# Fitting a nanobody to RecX

A protein surface built largely from helices poses a mixed chemical problem. Its nonpolar side chains favor burial, while the polar groups among them need new partners when a binder displaces their water. Here the surface belongs to the regulatory protein RecX from Ligilactobacillus, and the binder is a 117-residue nanobody.

Target sequence: MGIMVKKITSIAAQKKPGRFNIFLDGQYAFPVSENVLIKYRLTKGMELTEDLITALKQADLQAKAYNKALDYLSYQLRTEKEISTYLKKLATPADDIADIIAKLHELNLLDDLAYAKSYVRTSANTTDKGPFVITQKLKQKGVSQALITEALTEFSLEQQVQNAVKIAQKFVAKNSSISFQALKTKLQQRLATKGFSSEVISLVMDELQLTKDEDQQAEALKKQAQKIWRRYQRFDEPERSFKLKQALYRKGFSLTEIESYLQELAE

Starting nanobody: QLQLVESGGGLVQAGGSMRLSCAASGFTNIFSAGWHRQAPGKQRELVAKIIGDVTEYDDSVKGRFTISRDNTKNTVYLQMNSLKVEDTAVYYCAAIDSSVFPNPLYWGQGTQVTVSS

Structure prediction before any mutation:
């Protein structure tokens, strides 16, 4: 049984340059890009097997996907994972994605380390994020841990401490209504949530050297005591007073502070 | 701080040539750059772009326009040959600096190109 072939009878340019319509045996067959035309040296009179026709259609789809990846890169630096994810949304076959990624690397258009360094540098200079939060975002973008570790050298320990001190100063200024012990604990939790290490948090606490303001403590205790007292209105004395003392102690006020407040109320 | 400034526009006769320049003040590394144009009453359209060493052109200018860049001068060029009346538009430069995340696309203020018959 012989192999059926069809002859290219014309190659007609589409309205847009760089796209061509292939006619086989007098009938329209399929479109191709200029790159496919050149790569396969397509010309009038050339005979195509069914296998070659299939290969040409696949080559055109890959060329279109490659051009879409280039367009996607023209608007922003992208990680390899971002390009791969984009091409998957376009239903690009896995082998074609691998070929496109390899080509983009060859052209130096993909560089996850450069991406990560740019991200770290900008985050350190323009946000309140610490290294752990930065790491999580870069992992989301598909950057390997090894490259993240290298990129984080752009965010010096000195700058991490300076950034964290600014956060801490704002937090202290806004939190005058809690006990001093609660302030210190919540500040450390705040810095941890922002992604700073225990080493940086220690250095920040050492630099701030927070001290108790007794007038602030008394007012904070009063405000919290009034709220707790109302919550316990269903209890009778002496249980209500004991529960108030327990609650204030758990919030970080000392027994001396609590007893002083209760003494002032009896007077 | 990052700024694109176009120059080189003006009046030219049909069939003539003109070179546009885009100075990328404050950019460290131009990753991607392009030229767009907007004719009166029309939408802004891509004319040419360059990413790395890869160039792409709109079909209406292919073979007549050439985009290039000089990395040492942080400047992007558009050489326009065989100009047609239809090429009359405000031409805008756009570029990305690879050293700044999130790497937003920056735009210039535009330069007028007028092609007379």
């Amino acid at each position: 049984m012989g192999i059926m072939v069809k002859k290219i009878t014309s190659i007609a340019a589409q309205k847009k340059p760089g796209r061509f319509n292939i006619f086989l045996d007098g009938q329209y067959a399929f479109p191709v890009s200029e790159n496919v035309l050149i790569k396969y040296r397509l010309t009038k009179g050339m005979e195509l097997t069914e296998d070659l026709i299939t290969a040409l259609k696949q080559a055109d789809l890959q060329a279109k996907a490659y051009n879409k990846a280039l367009d996607y890169l023209s608007y922003q630096l992208r990680t390899e994972k971002e390009i791969s994810t984009y091409l998957k949304k376009l239903a690009t076959p896995a082998d074609d994605i691998a070929d496109i990624i390899a080509k983009l690397h060859e052209l130096n258009l993909l560089d996850d380390l450069a991406y990560a360094k740019s991200y770290v540098r900008t985050s350190a200079n323009t946000t309140d994020k610490g290294p752990f939060v930065i790491t999580q975002k870069l992992k989301q973008k598909g950057v390997s841990q090894a490259l993240i570790t290298e990129a984080l050298t752009e965010f010096s320990l000195e700058q991490q401490v300076q950034n964290a001190v600014k956060i801490a100063q704002k937090f202290v200024a806004k939190n005058s209504s809690i006990s001093f012990q609660a302030l210190k604990t919540k500040l450390q939790q705040r810095l941890a949530t922002k992604g700073f290490s225990s080493e940086v948090i220690s250095l920040v606490m050492d630099e701030l050297q927070l001290t108790k303001d007794e007038d602030q403590q008394a007012e904070a205790l009063k405000k919290q005591a009034q709220k707790i007292w109302r919550r316990y209105q269903r209890f009778d004395e002496p249980e209500r007073s004991f529960k108030l003392k327990q609650a204030l102690y758990r919030k970080g006020f000392s027994l001396t502070e609590i007893e002083s407040y209760l003494q002032e109320l009896a007077e | 701080q990052l700024q694109l400034v176009e120059s080189g526009g003006g009046l030219v006769q049909a069939g003539g040539s003109m070179r546009l320049s885009c100075a990328a003040s404050g950019f460290t590394n131009i990753f991607s750059a392009g030229w767009h144009r907007q004719a009166p009453g029309k939408q802004r359209e891509l004319v040419a772009k360059i990413i790395g060493d890869v160039t792409e052109y709109d079909d209406s200018v292919k073979g007549r326009f050439t985009i290039s860049r000089d990395n040492t001068k942080n400047t992007v060029y558009l050489q326009m040959n065989s100009l047609k009346v239809e090429d009359t538009a405000v031409y805008y430069c756009a570029a990305i600096d690879s050293s700044v995340f999130p790497n937003p696309l920056y735009w210039g203020q535009g330069t007028q190109v007028t092609v007379s018959s």

All structures are computed, so every effect on binding is a prediction rather than a measurement. Each mutant is made from and compared with the baseline, the best design so far. Numbering runs sequentially along each chain, without an antibody scheme, and CDR1 to CDR3 are the nanobody's binding loops.

## Val54Ile/Val100Trp

Val54 lies in CDR2 and Val100 in CDR3. Neither has assignable contacts, because the starting nanobody cannot be placed reliably on RecX. Given both mutations, the mutant is expected to surpass the start in binding, and it becomes the baseline. Ile54 rests on target Leu70, and Trp100 on target Arg121 and Thr122. The larger side chains probably bury more surface, though their contributions cannot be separated.

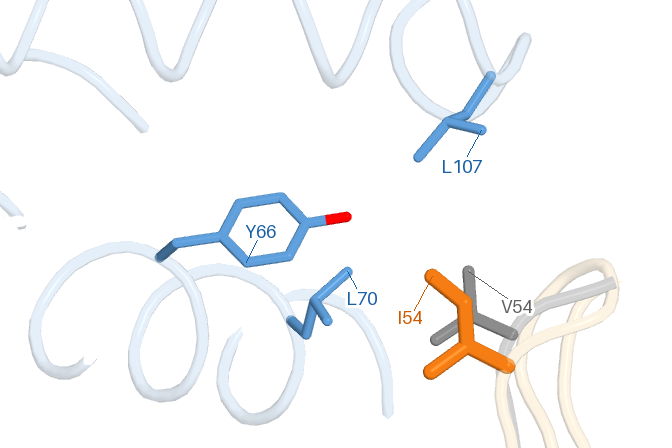
Val54Ile near target Tyr66, Leu70 and Leu107, with the old side chain gray, the new one orange and target residues blue. In every panel, a dashed line is a polar contact in that particular model; the discussion ignores those that don't recur across predictions.

## Phe101His

In CDR3, Phe101 lies against target Tyr115, Tyr119 and Thr122, and its backbone hydrogen-bonds to that threonine. With histidine, the predicted hold on RecX loosens, so the baseline stands. His101 keeps the tyrosine contacts and the backbone bond but stops packing against the threonine. In this background, the smaller, more polar ring may give up contact without compensation.

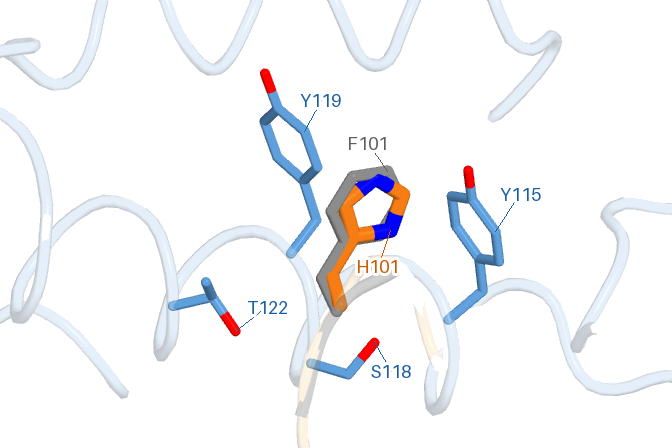
Phe101His beside target Tyr115, Ser118, Tyr119 and Thr122.

## Gly52Asp/Asn103Ser

Gly52 in CDR2 grazes target Leu109, while Asn103 in CDR3 contacts target Leu77 and hydrogen-bonds to target Ser118. The mutant's computed affinity declines steeply, and it is set aside. No dependable pose emerges. A charge beside a leucine or a shortened hydrogen-bonding side chain could each be responsible.

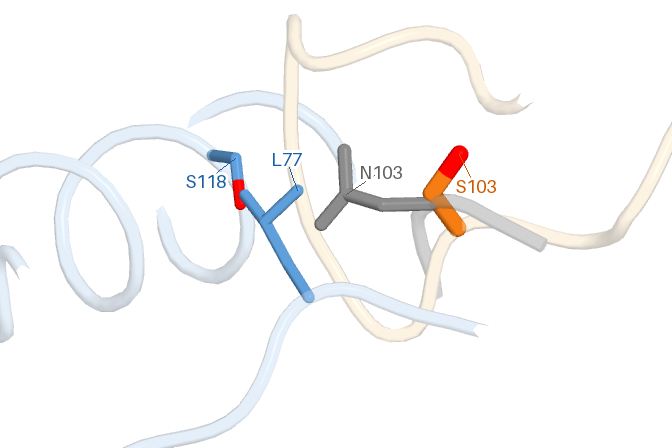
Asn103Ser overlaid on the baseline pose, with target Leu77 and Ser118.

## Phe101Trp/Leu105Glu

Phe101 contacts target Tyr115, Tyr119 and Thr122. Leu105, also in CDR3, leans on target Tyr75, and their backbones share a hydrogen bond. This mutant is expected to fall short of the baseline and is not kept. Its placement is uncertain, so crowding by the indole and the cost of burying glutamate remain guesses.

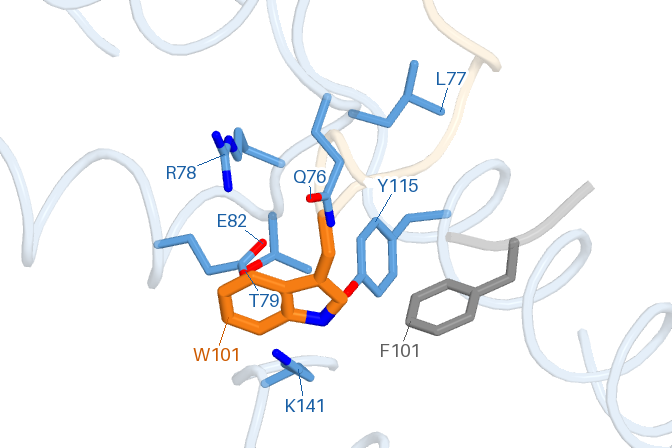
Phe101Trp overlaid on the baseline pose, with target residues including Gln76, Leu77, Tyr115 and Lys141.

## Ile96Val

Ile96 in CDR3 sits against target Tyr75 and Gln76. With valine, the modeled hold tightens, and the mutation joins the baseline. Val96 keeps both partners, and binder Ser32 now packs against target Ser74. Removing one carbon may let the neighboring loop settle closer.

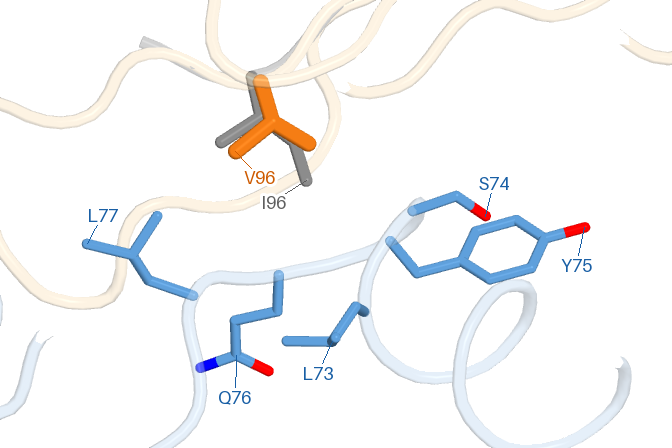
Ile96Val beside target Leu73 through Leu77.

## Phe101His in the Val96 background

Phe101 still lies against target Tyr115, Tyr119 and Thr122, with its backbone bonded to the threonine. With histidine, computed affinity improves greatly, and this mutant becomes the baseline.

His101 itself only brushes target Thr122. Binder Trp100, however, leaves target Arg121, gains packing and a hydrogen bond with target Tyr115, and adds a backbone bond to target Ser118. Binder Ser99 and Pro102 lose their backbone bonds to target Arg121 and Gln76, respectively. Histidine apparently yields room that the tryptophan uses better. The same mutation is unfavorable alongside Ile96, so its value depends on the rest of the loop.

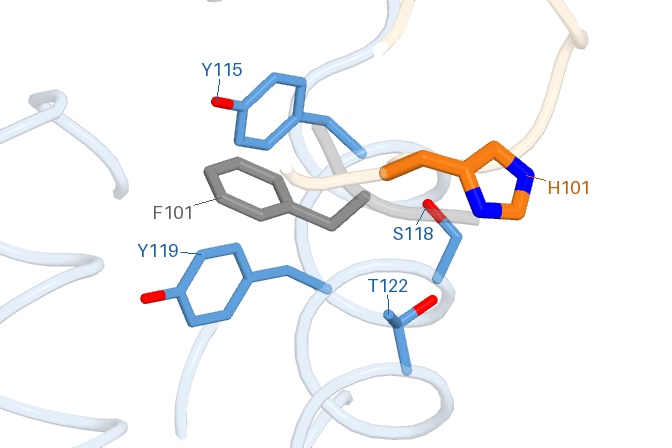
Phe101His in the Val96 background, with target Tyr115, Ser118, Tyr119 and Thr122.

## Ile51Asn

Ile51 in CDR2 nestles among target Leu73, Ser74 and Leu109. Given asparagine, the mutant is expected to fall far short of the baseline, so isoleucine stays. The complex cannot be modeled with confidence. An amide is probably a poor partner for leucines, which offer it no side-chain hydrogen bonds.

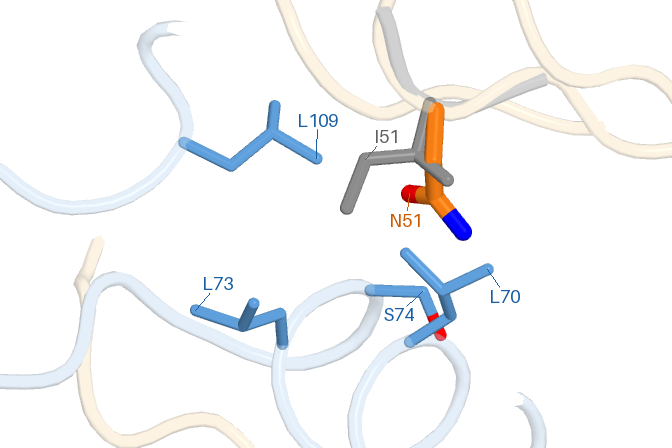
Ile51Asn overlaid on the baseline pose, with target Leu70, Leu73, Ser74 and Leu109.

## Ile54Val/Val96Ile

These mutations restore two starting residues. Ile54 contacts target Leu70, and Val96 contacts target Tyr75 and Gln76. With both reverted, the predicted hold loosens sharply, and the baseline stands. Val54 only skims target Leu70 and Leu107. Ile96 keeps its partners, but binder Ser32 loses target Ser74, and binder Ile51 loses target Leu73. Together, the changes seem to unseat CDR1 and CDR2 from this helix.

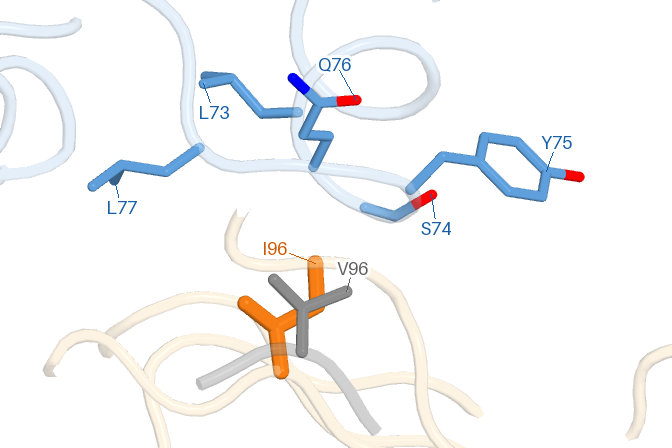
Val96Ile beside target Leu73 through Leu77.

## Leu105Ile

In the current baseline, Leu105 makes only glancing contact with target Tyr75. The isoleucine mutant's computed affinity drops steeply, so leucine remains. Ile105 gains packing and a backbone hydrogen bond with that tyrosine, but binder Trp100 returns to target Arg121, losing its contacts with target Tyr115 and its bond to target Ser118. The local gain appears to cost a more valuable arrangement elsewhere in CDR3.

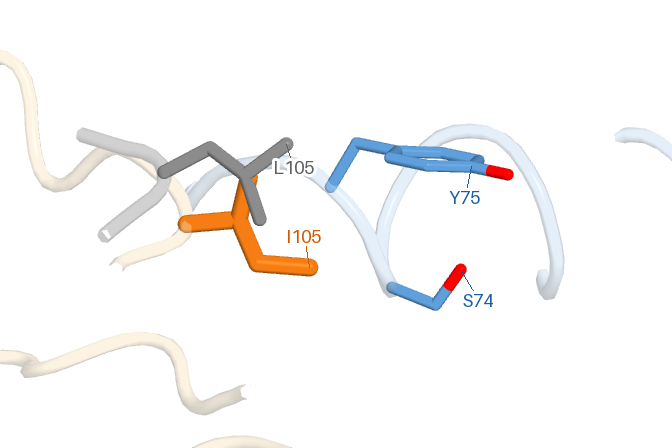
Leu105Ile beside target Ser74 and Tyr75.

## Trp100Ile/His101Phe

Trp100 packs against target Tyr115, Ser118, Tyr119 and Thr122, hydrogen-bonding to the first and, through its backbone, to the serine and threonine. His101 just reaches the threonine. The double mutant is expected to bind far more weakly and is dropped. Ile100 merely grazes the serine and threonine, while Phe101 covers both tyrosines and the threonine. The restored phenyl ring seemingly cannot make up for the missing indole, although neither mutation is isolated here.

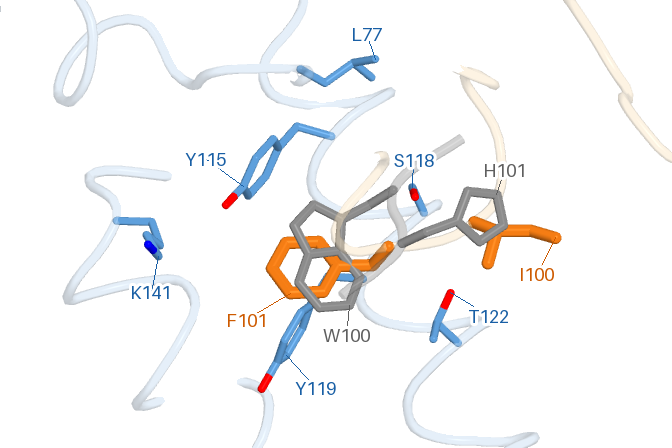
Trp100Ile/His101Phe with target residues including Tyr115, Ser118, Tyr119 and Thr122.

## Trp100Gly

This mutation removes the side chain lying against target Tyr115 and Tyr119. The modeled hold loosens greatly, and tryptophan stays. Gly100 retains only a backbone bond to target Ser118, while binder His101 picks up target Tyr119. Lost packing is the likely cost, perhaps compounded by a more flexible loop.

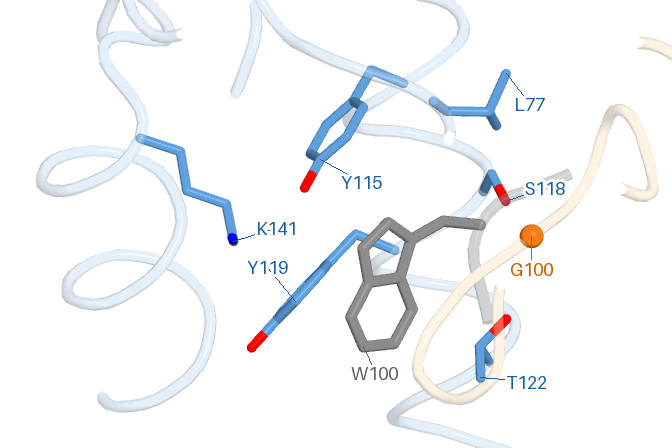
Trp100Gly with target residues including Tyr115, Ser118, Tyr119 and Thr122.

## Trp100Asn

A small amide replaces the indole that hydrogen-bonds to target Tyr115 and covers its neighbors. Computed affinity declines, leaving the baseline in place. Asn100 scarcely reaches target Ser118 and Thr122, and binder His101 moves against target Tyr115 and Tyr119. Hydrogen-bonding capacity without the indole's reach appears insufficient.

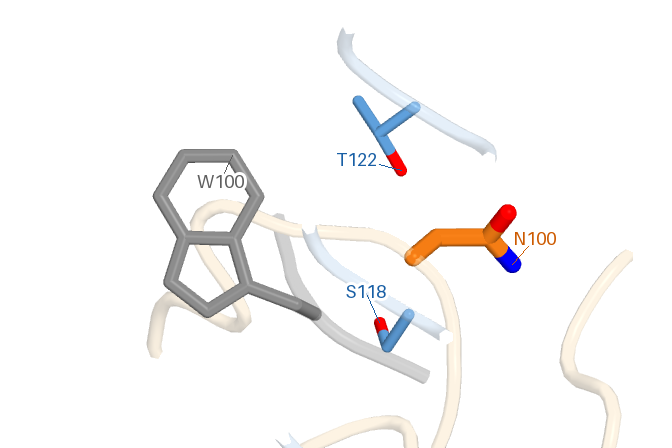
Trp100Asn with target Ser118 and Thr122, the baseline binder overlaid on the mutant's pose.

## Phe31Thr/Ser32Tyr

In CDR1, Phe31 rests on target Leu73, Leu77 and Leu109, while Ser32 touches target Ser74 and hydrogen-bonds to its backbone. Given both mutations, binding is expected to fall far below the baseline, and neither is kept. No reliable pose is found. Threonine may leave the leucines uncovered, tyrosine may be too bulky, or both.

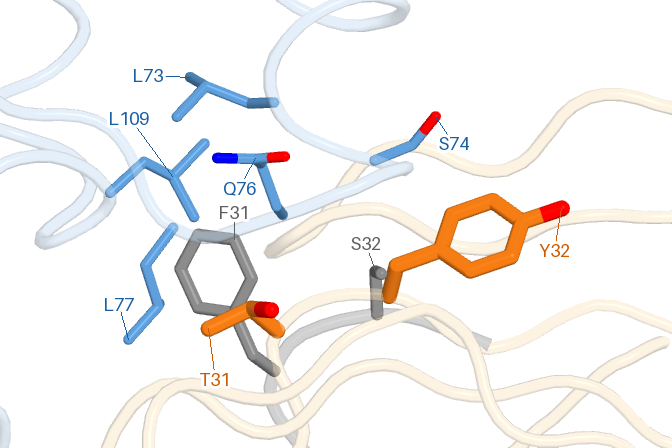
Phe31Thr/Ser32Tyr overlaid on the baseline pose, with target Leu73, Ser74, Gln76, Leu77 and Leu109.

## Trp100Arg

A long, charged side chain replaces the indole at target Tyr115, Ser118, Tyr119 and Thr122. The predicted hold loosens sharply, and the baseline stands. Arg100 keeps only the backbone bond to the serine, leaving the tyrosines to binder His101. Length alone seems no substitute for a broad, rigid ring.

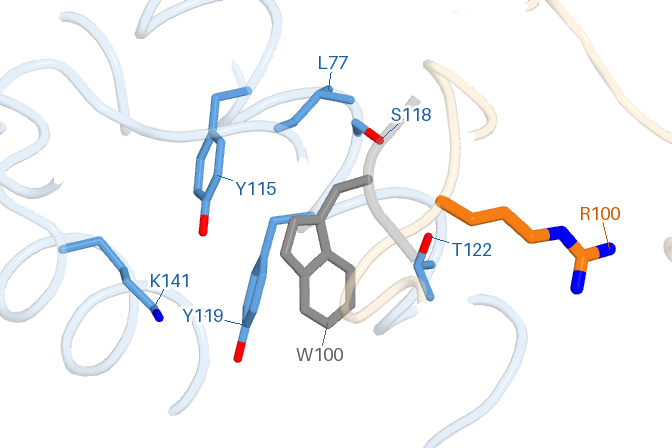
Trp100Arg with target residues including Tyr115, Ser118, Tyr119 and Lys141.

## Ile51Leu

Ile51, which contacts target Leu73, Ser74 and Leu109, is exchanged for its isomer. Computed affinity is about on par with the baseline, which is retained. Leu51 keeps both leucine contacts and trades the serine for target Leu70. This patch probably depends more on nonpolar bulk than on exact branching.

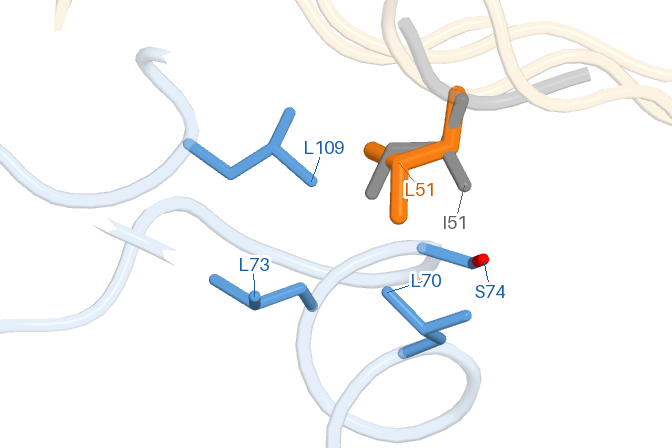
Ile51Leu beside target Leu70, Leu73, Ser74 and Leu109.

## Trp100Leu

An aliphatic side chain replaces the aromatic one against target Tyr115 and Tyr119. The mutant is expected to fall far short of the baseline and is set aside. Leu100 only brushes target Ser118 and Thr122, while binder His101 gains packing with target Tyr115 and Ser118. Nonpolar character apparently cannot replace the indole's shape and hydrogen bonding.

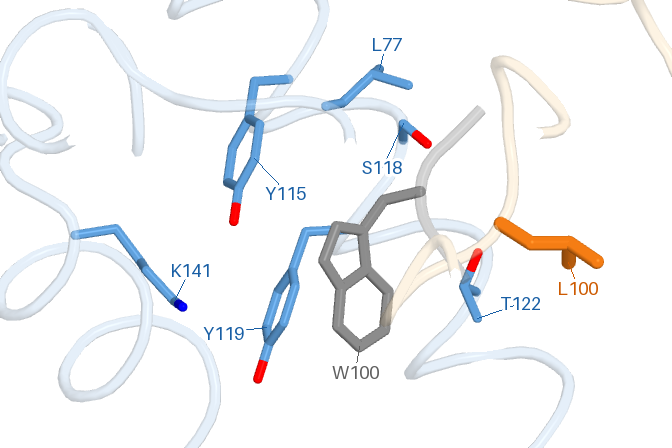
Trp100Leu with target residues including Tyr115, Ser118, Tyr119 and Thr122.

## Val54Ile/Ile96Val/Val100Trp/Phe101His

The best design overall carries these four mutations. Its interface is modeled with confidence, and it is predicted to bind far better than the start.

Final nanobody: QLQLVESGGGLVQAGGSMRLSCAASGFTNIFSAGWHRQAPGKQRELVAKIIGDITEYDDSVKGRFTISRDNTKNTVYLQMNSLKVEDTAVYYCAAVDSSWHPNPLYWGQGTQVTVSS

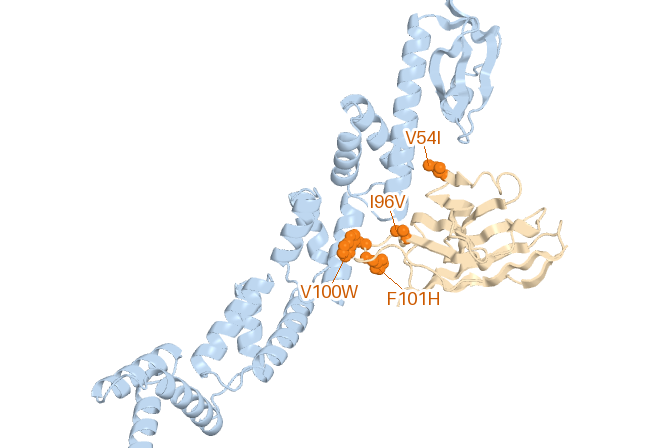
The final complex, with RecX pale blue, the nanobody pale orange and the side chains that differ from the start as orange spheres.

The predictions favor a binder that covers two patches. On the leucine-rich patch formed by target Leu70, Leu73, Leu77 and Leu109, they favor nonpolar side chains: binder Phe31, Ile54, and isoleucine or leucine at position 51. Nearby, a compact Val96 appears to let binder Ser32 sit against target Ser74. The evidence for positions 31, 32 and 54 comes only from paired mutations. Binder Lys49 also forms a salt bridge with target Asp71, and binder Asp59 and Pro104 touch target Pro17 and Gln76, respectively, but no mutant tests these positions.

On the patch formed by target Tyr115, Ser118, Tyr119 and Thr122, the predictions favor tryptophan at binder position 100 over every alternative tried. His101, when paired with Val96, and Leu105 seem to help by letting that tryptophan settle, despite making little contact themselves. The models argue against a polar residue among the leucines, a small, aliphatic or charged replacement for the tryptophan, and CDR3 changes that gain local contacts by displacing it.